# A nanobody against a DUF4351 domain

The target, a DUF4351 domain-containing protein from a Gemmatimonadota bacterium, offers a largely helical surface on which charged and nonpolar side chains lie close together. A binder has to cover nonpolar surface without leaving the neighboring polar groups stripped of water and short of partners.

Target sequence: MWERVSEIRDQVHRDGVRKGREQGLEQGRAQGRRAEGRALVGRLATRKFGAETAEQLSRVLEDIADPERLAEVADAIIDCDSDAELFARVEG

Starting nanobody (VHH, 114 residues): QVQLVETGGGLVQPGGSLRLSCTASGFSVSTKRMTWYRQAPGKQRELVAVIIAKLNTGNYTDSVRGRFTISRDNTKNMVYLQMNSLKPEDTAVYYCNVTNNDSWGQGTQVTVSS

The predicted pose of the binder on its target:
Amino acid sequence: MWERVSEIRDQVHRDGVRKGREQGLEQGRAQGRRAEGRALVGRLATRKFGAETAEQLSRVLEDIADPERLAEVADAIIDCDSDAELFARVEG
Amino acid sequence: QVQLVETGGGLVQPGGSLRLSCTASGFSVSTKRMTWYRQAPGKQRELVAVIIAKLNTGNYTDSVRGRFTISRDNTKNMVYLQMNSLKPEDTAVYYCNVTNNDSWGQGTQVTVSS
């Protein structure tokens, strides 16, 4: 009886740790994808409009979690002829 | 319902200055991206300046950079366009707008002529 209770407790603990690690890895991958997206957008903005514009854009993007929004920003960088046009299309 | 009223236009000599005002209602300018556009006769409406709430700084097209300044007054719910060193090519009707709004005000006429 005590051995079975101990085994069940250990299994519940290991399952909790495994589930927590899986959830942590998923959250980490999502955060990593957002950080990569912002870094790519930052490099694109720097090359096209310069470091000052890229710095301003980075501040706008700090609160954007949606990767589709980041892709829209990258498209805007490609399409726009000026930083004013870029910021007119980027919400925030 | 969003309403935008532009004022402050007029006739000015080249090199002169004007300050345009945009009175907003139906939303707060403090939380929204605000823009100025202009439309010269026979031309399409073009972007002039934008101010983003988060940055509270203006961005400009190359034709006006260094001469125009966009700003806002959150307590009066107004947006401004300070226009310095005006040129004849700045002659247009000027409009302000806000993100995702399809309705335009009447605009304010700016005429730069000797």
């Amino acid at each position: 009886m005590w051995e079975r209770v101990s085994e069940i407790r250990d299994q519940v603990h290991r399952d909790g740790v495994r589930k927590g690690r899986e959830q942590g890895l998923e959250q980490g991958r999502a955060q990593g994808r957002r950080a990569e997206g912002r870094a790519l957008v930052g490099r694109l903005a720097t090359r096209k409009f310069g470091a000052e514009t890229a710095e301003q854009l980075s501040r706008v993007l700090e609160d954007i979690a949606d990767p589709e929004r980041l892709a829209e920003v990258a498209d805007a960088i490609i399409d726009c002829d000026s930083d004013a046009e870029l910021f007119a299309r980027v919400e925030g | 319902q969003v309403q935008l009223v532009e004022t402050g236009g007029g006739l000015v000599q080249p090199g002169g200055s004007l300050r345009l005002s945009c009175t907003a209602s139906g939303f707060s300018v403090s939380t929204k991206r605000m823009t100025w556009y202009r439309q010269a006769p026979g031309k399409q409406r073009e972007l002039v300046a934008v101010i983003i709430a988060k940055l509270n700084t203006g961005n400009y097209t190359d034709s006006v950079r260094g001469r125009f300044t966009i700003s806002r007054d959150n307590t009066k719910n107004m947006v401004y366009l300070q226009m310095n060193s005006l040129k004849p090519e700045d002659t247009a009707v000027y409009y302000c707008n806000v993100t995702n709004n399809d309705s335009w005000g009447q605009g304010t006429q700016v005429t730069v002529s000797s």

All structures here are computed, and each change in binding is a model's assessment of the predicted interface, not a measurement. Numbering is sequential along each chain and follows no antibody scheme. Swaps are always in the binder, and each design is made from and compared with the baseline, the best design so far. The first baseline is the starting nanobody, which the model cannot place on the target with confidence.

## Positions across the three CDRs

L55K, in CDR2, lowers predicted affinity. A branched hydrocarbon gives way to a flexible, positively charged side chain, but neither version has a reliable pose, so no contact explains the drop.

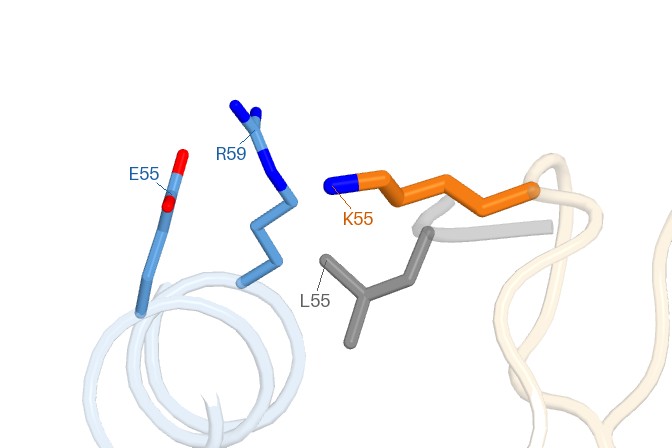
L55K near target E55 and R59, with the old binder laid onto the new pose, the old side chain gray, the new one orange and target residues blue. Each close-up shows one of several predicted models, with close polar atoms joined by dashes; a bond that most other predictions lack is treated as absent in the text.

With N100V, in CDR3, predicted affinity is about level. Trading a polar amide for a small nonpolar group leaves the placement uncertain, and the baseline keeps N100.

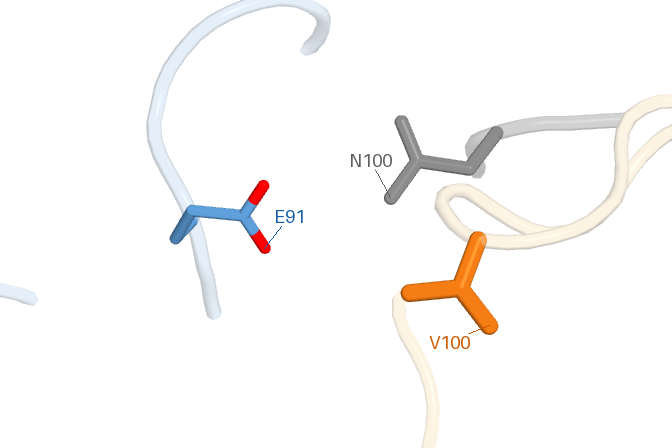
N100V beside target E91.

R33P, in CDR1, leaves the design about as likely to bind, by the model. Proline removes a charge and restricts the backbone, yet no definite binding mode emerges and the swap is not kept.

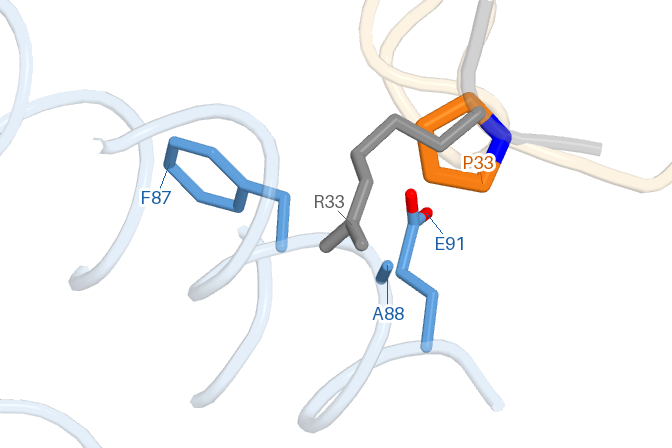
R33P near target F87, A88 and E91, with the old binder laid onto the new pose.

Predicted affinity falls with R33W. The position now carries a large, rigid aromatic group, though without a dependable pose its bulk is only a possible cause.

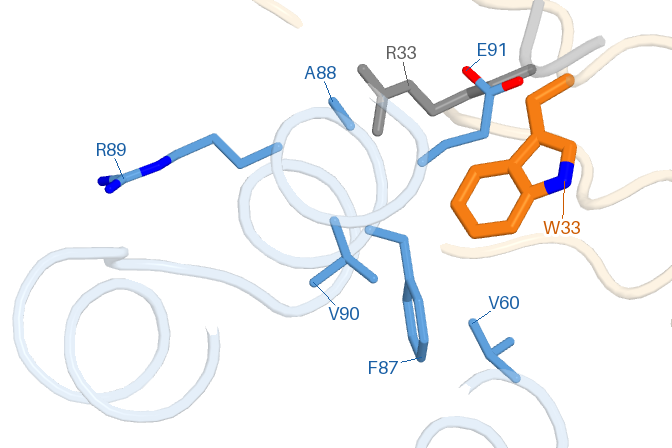
R33W with target V60 and F87 through E91.

## The CDR2 loop

A53T+K54Y is less likely to bind, by the model. The pair adds a branched side chain and replaces a charge with an aromatic ring. The complex remains unresolved, and the two effects cannot be separated.

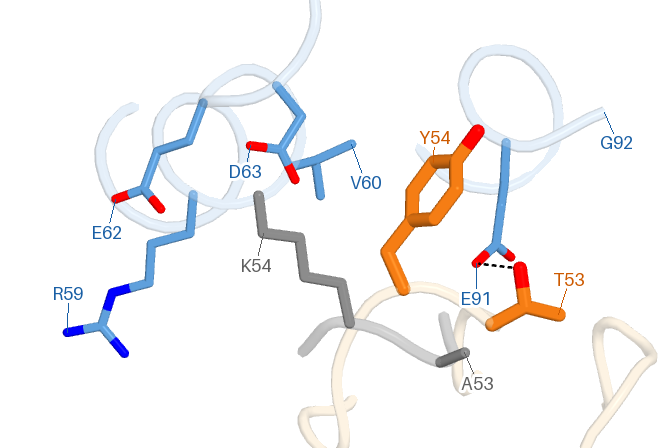
A53T+K54Y near target R59, V60, E62, D63 and E91.

K54M also brings predicted affinity down. Methionine keeps much of lysine's length and flexibility but lacks its charge, which suggests that the amino group is useful, although there are no trustworthy contacts to confirm it.

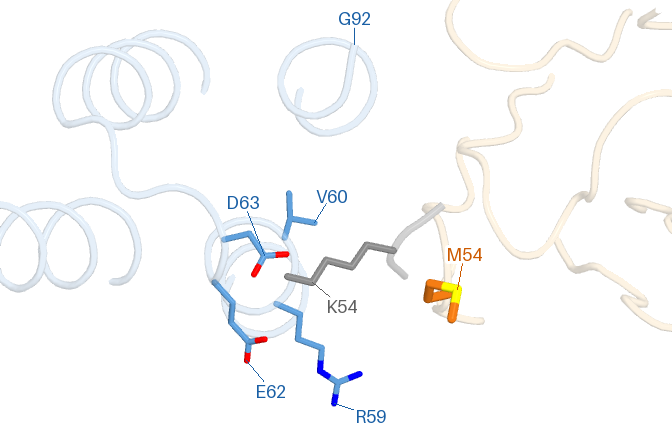
K54M near target R59, V60, E62 and D63.

For I52L+N59D, predicted affinity falls. One swap moves a side-chain branch and the other turns a neutral amide into an acid. The pose is still uncertain, and either could be responsible.

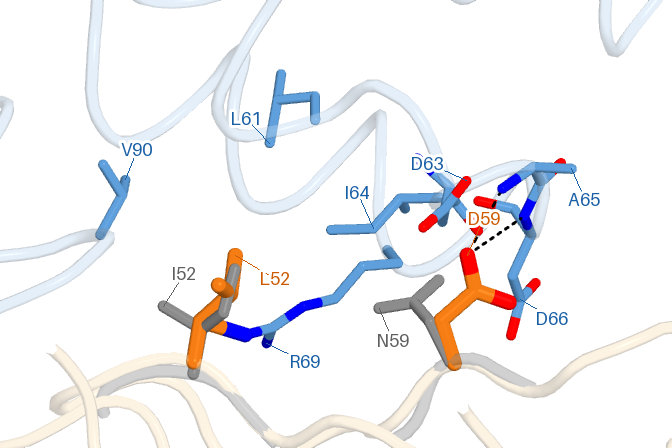
I52L+N59D near target L61, D63, I64 and R69, with the old binder laid onto the new pose.

I52R makes binding less likely, by the model. It puts a long, charged side chain in place of a compact nonpolar one, again with no settled interface to interpret. The starting sequence remains the baseline.

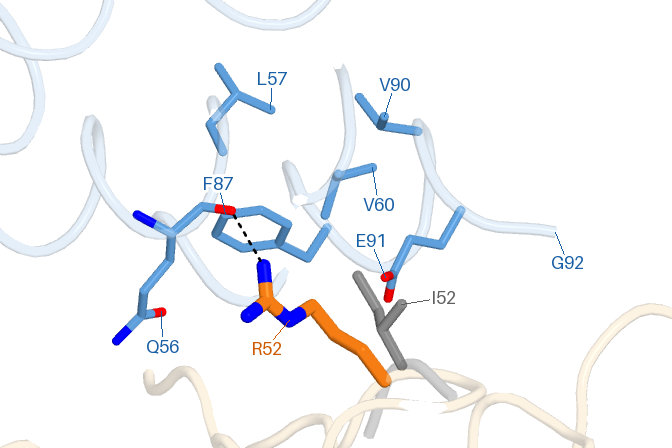
I52R near target Q56, V60, F87 and E91.

## CDR1, CDR3 and the target's C-terminus

With R33G+T99V, predicted affinity rises, and the pair becomes the baseline. The model now places the nanobody with confidence: V99 in CDR3 rests against target E91 and G92, while G33 just grazes target E91. Removing arginine may clear room for the end of the target chain, and valine offers a nonpolar surface where threonine had a hydroxyl. Neither swap is tested alone, so the gain belongs to the pair.

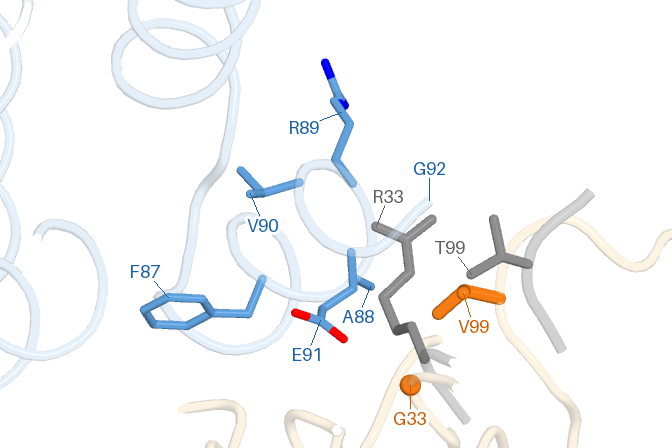
R33G+T99V with target F87 through G92.

G33N raises predicted affinity sharply and is carried forward. Where glycine made only a glancing contact, asparagine hydrogen-bonds to the backbone of target F87 and V90, and its own backbone bonds to target E91. Backbone carbonyls near the end of a helix often lack partners, and a short amide is well suited to supply them.

The wider interface shifts too. Binder T35 and framework L47 gain packing on target A88, and binder V50 on target F87. In exchange, binder I52 and A53 lose their contacts with target E91, and V99 leaves target G92. The gain probably reflects this reseating as well as the new bonds.

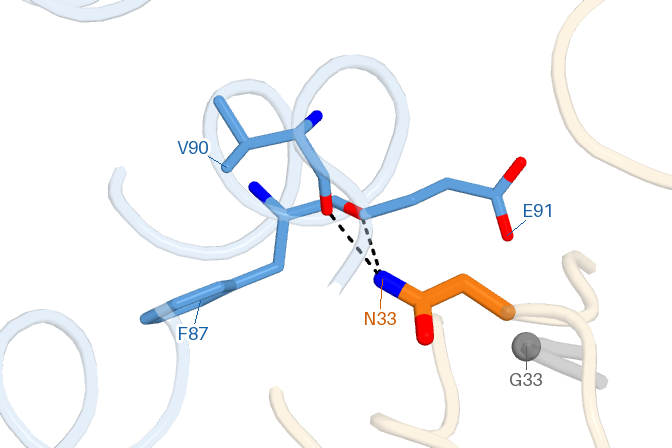
G33N with target F87, V90 and E91.

N33V sends predicted affinity steeply down. Valine is close to asparagine in size, but its side chain cannot hydrogen-bond to the backbone of target F87 and V90, and the model no longer finds a reliable pose. Taken with arginine, proline, tryptophan and glycine, this suggests that the position is best served by a side chain that is both compact and polar.

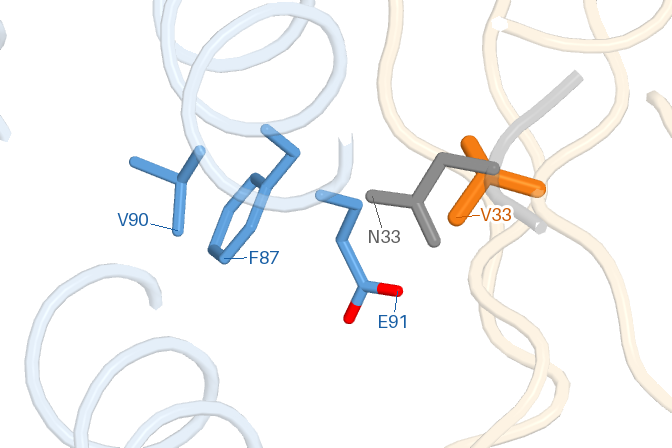
N33V near target F87, V90 and E91.

## CDR2 and the target's Q56 to D63 stretch

K54F is far less likely to bind, by the model. In the baseline, lysine packs on target V60, hydrogen-bonds to the backbone of target R59 and forms a salt bridge with target D63. Phenylalanine keeps no steady contact, and neighboring L55 comes away from target Q56 and V60. New packing of binder I52 on target Q56 and V99 on target R89 does not compensate. Lysine's charged tip appears to secure this side of the loop, in keeping with the earlier drops for methionine and the tyrosine-containing pair.

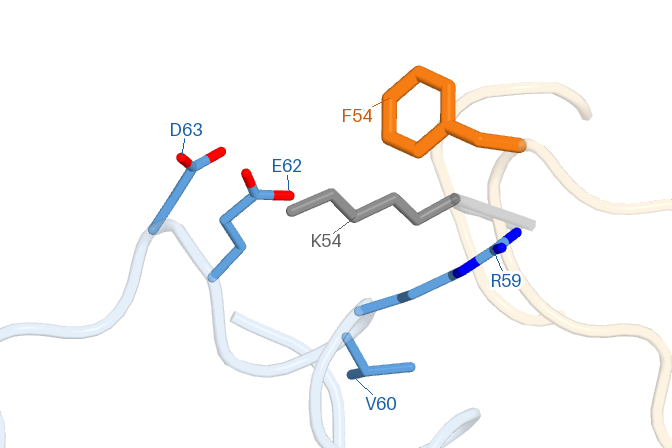
K54F near target R59, V60, E62 and D63.

Predicted affinity drops a long way with I52L+N59Q. Leucine keeps isoleucine's contact with target F87 and adds one with target Q56. Glutamine, like asparagine, packs on target A84 and F87 and hydrogen-bonds to target Q56, but it misses the bond to target D83.

Elsewhere, binder K54 loses its backbone partner at target R59 and L55 leaves target V60, while binder V99 gains packing on target R89 and N100 a hydrogen bond to target E91. These modest changes of shape seem to unseat CDR2, though neither swap can be singled out.

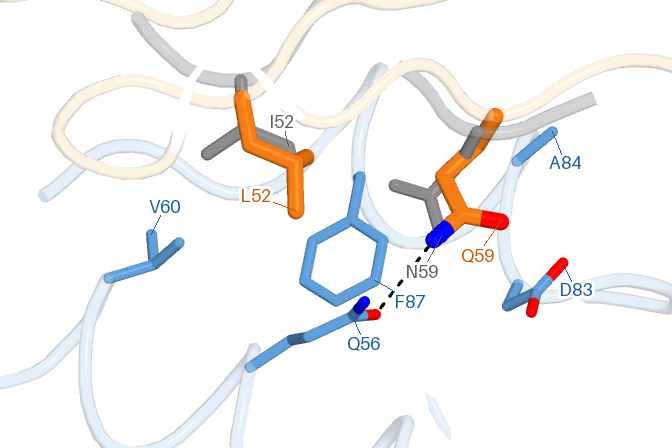
I52L+N59Q with target Q56, V60, D83, A84 and F87.

## CDR1 and target E91

K32R increases predicted affinity and joins the baseline. Lysine only brushes target E91, whereas arginine packs against it and forms a salt bridge. The charge is unchanged, so the benefit probably comes from arginine's longer reach and its flat guanidinium group, which pairs well with a carboxylate.

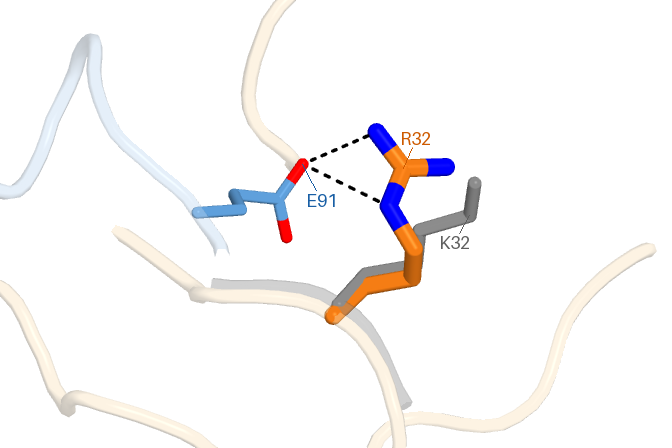
K32R with target E91.

## CDR2 across the target's helices

L55R causes a large fall in predicted affinity. Leucine lies against target Q56, R59 and V60, and with arginine in its place the model loses confidence in the pose. A positive charge is plausibly unwelcome on a nonpolar patch next to target R59, which would also fit the earlier result for lysine.

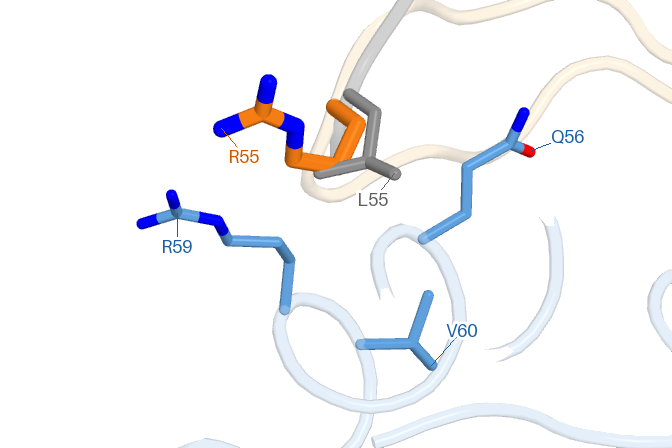
L55R near target Q56, R59 and V60.

By the model, V50Y+N59H is much less likely to bind. In the baseline both binder positions pack on target A84 and F87, and N59 also hydrogen-bonds to target Q56 and D83. The variant has no dependable pose. Two rings may crowd a space that fits smaller side chains, but their separate contributions are unknown.

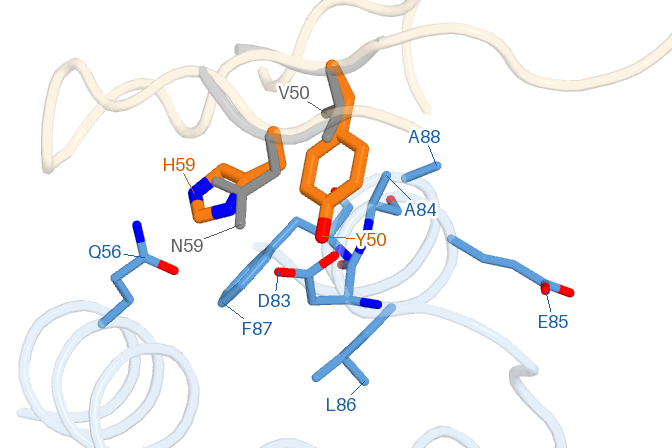
V50Y+N59H laid onto the earlier design's pose, near target Q56, D83, A84, F87 and A88.

With N59Y, predicted affinity falls heavily. Tyrosine touches the same target residues as asparagine, Q56, D83, A84 and F87, but the hydrogen bonds to the first two become mere packing. Binder N33 also loses its bond to the backbone of target F87, and K54 loses its packing and backbone bond at target V60. Binder V50 gains contact with target A88 and K54 a salt bridge with target E62, to no net benefit.

This swap isolates position 59, and suggests that asparagine's short amide fits its two polar partners unusually well. The paired designs carrying aspartate, glutamine or histidine here are consistent with that reading.

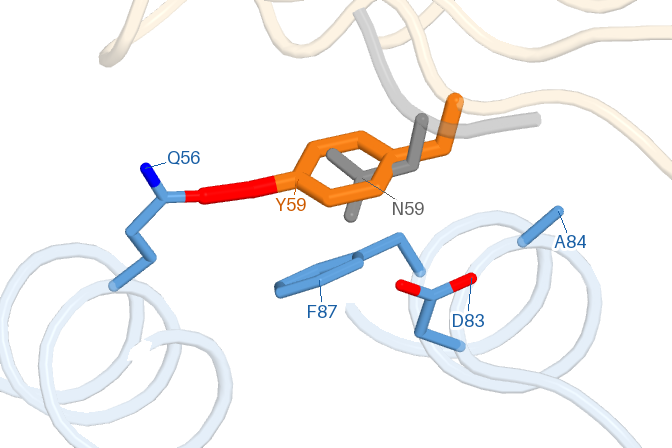
N59Y with target Q56, D83, A84 and F87.

## The whole interface

The best design overall is the baseline reached with K32R, which differs from the start by K32R+R33N+T99V. Its modelled interface is confident, and its predicted affinity is far above that of the starting nanobody.

Final sequence: QVQLVETGGGLVQPGGSLRLSCTASGFSVSTRNMTWYRQAPGKQRELVAVIIAKLNTGNYTDSVRGRFTISRDNTKNMVYLQMNSLKPEDTAVYYCNVVNNDSWGQGTQVTVSS

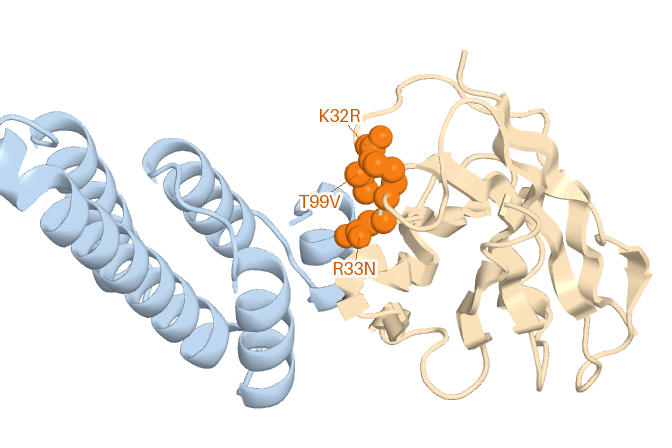
The final complex, with the target pale blue, the binder pale orange and the side chains that differ from the start as orange spheres.

At the target's C-terminus, the predictions favor asparagine at binder position 33 to bond with the backbone of target F87 and V90, and arginine at 32 to pair with target E91. Binder V99 packs on target A88 and E91, though its individual value is untested.

Target A84, F87 and A88 form a nonpolar patch covered by binder T35, L47, V50 and I52. At its edge, the model favors asparagine at binder position 59, linking target Q56 and D83, and framework R65 adds a salt bridge to target D83. Along the other helix, it favors leucine at binder position 55 against target Q56, R59 and V60, and lysine at 54 to reach target D63 and the nearby backbone.

The predictions argue against a nonpolar side chain at binder position 54, a positive charge at 52 or 55, valine or tryptophan at 33, and an aromatic ring at 59. They favor modestly sized side chains over the nonpolar patches, bordered by polar groups just long enough to meet their partners.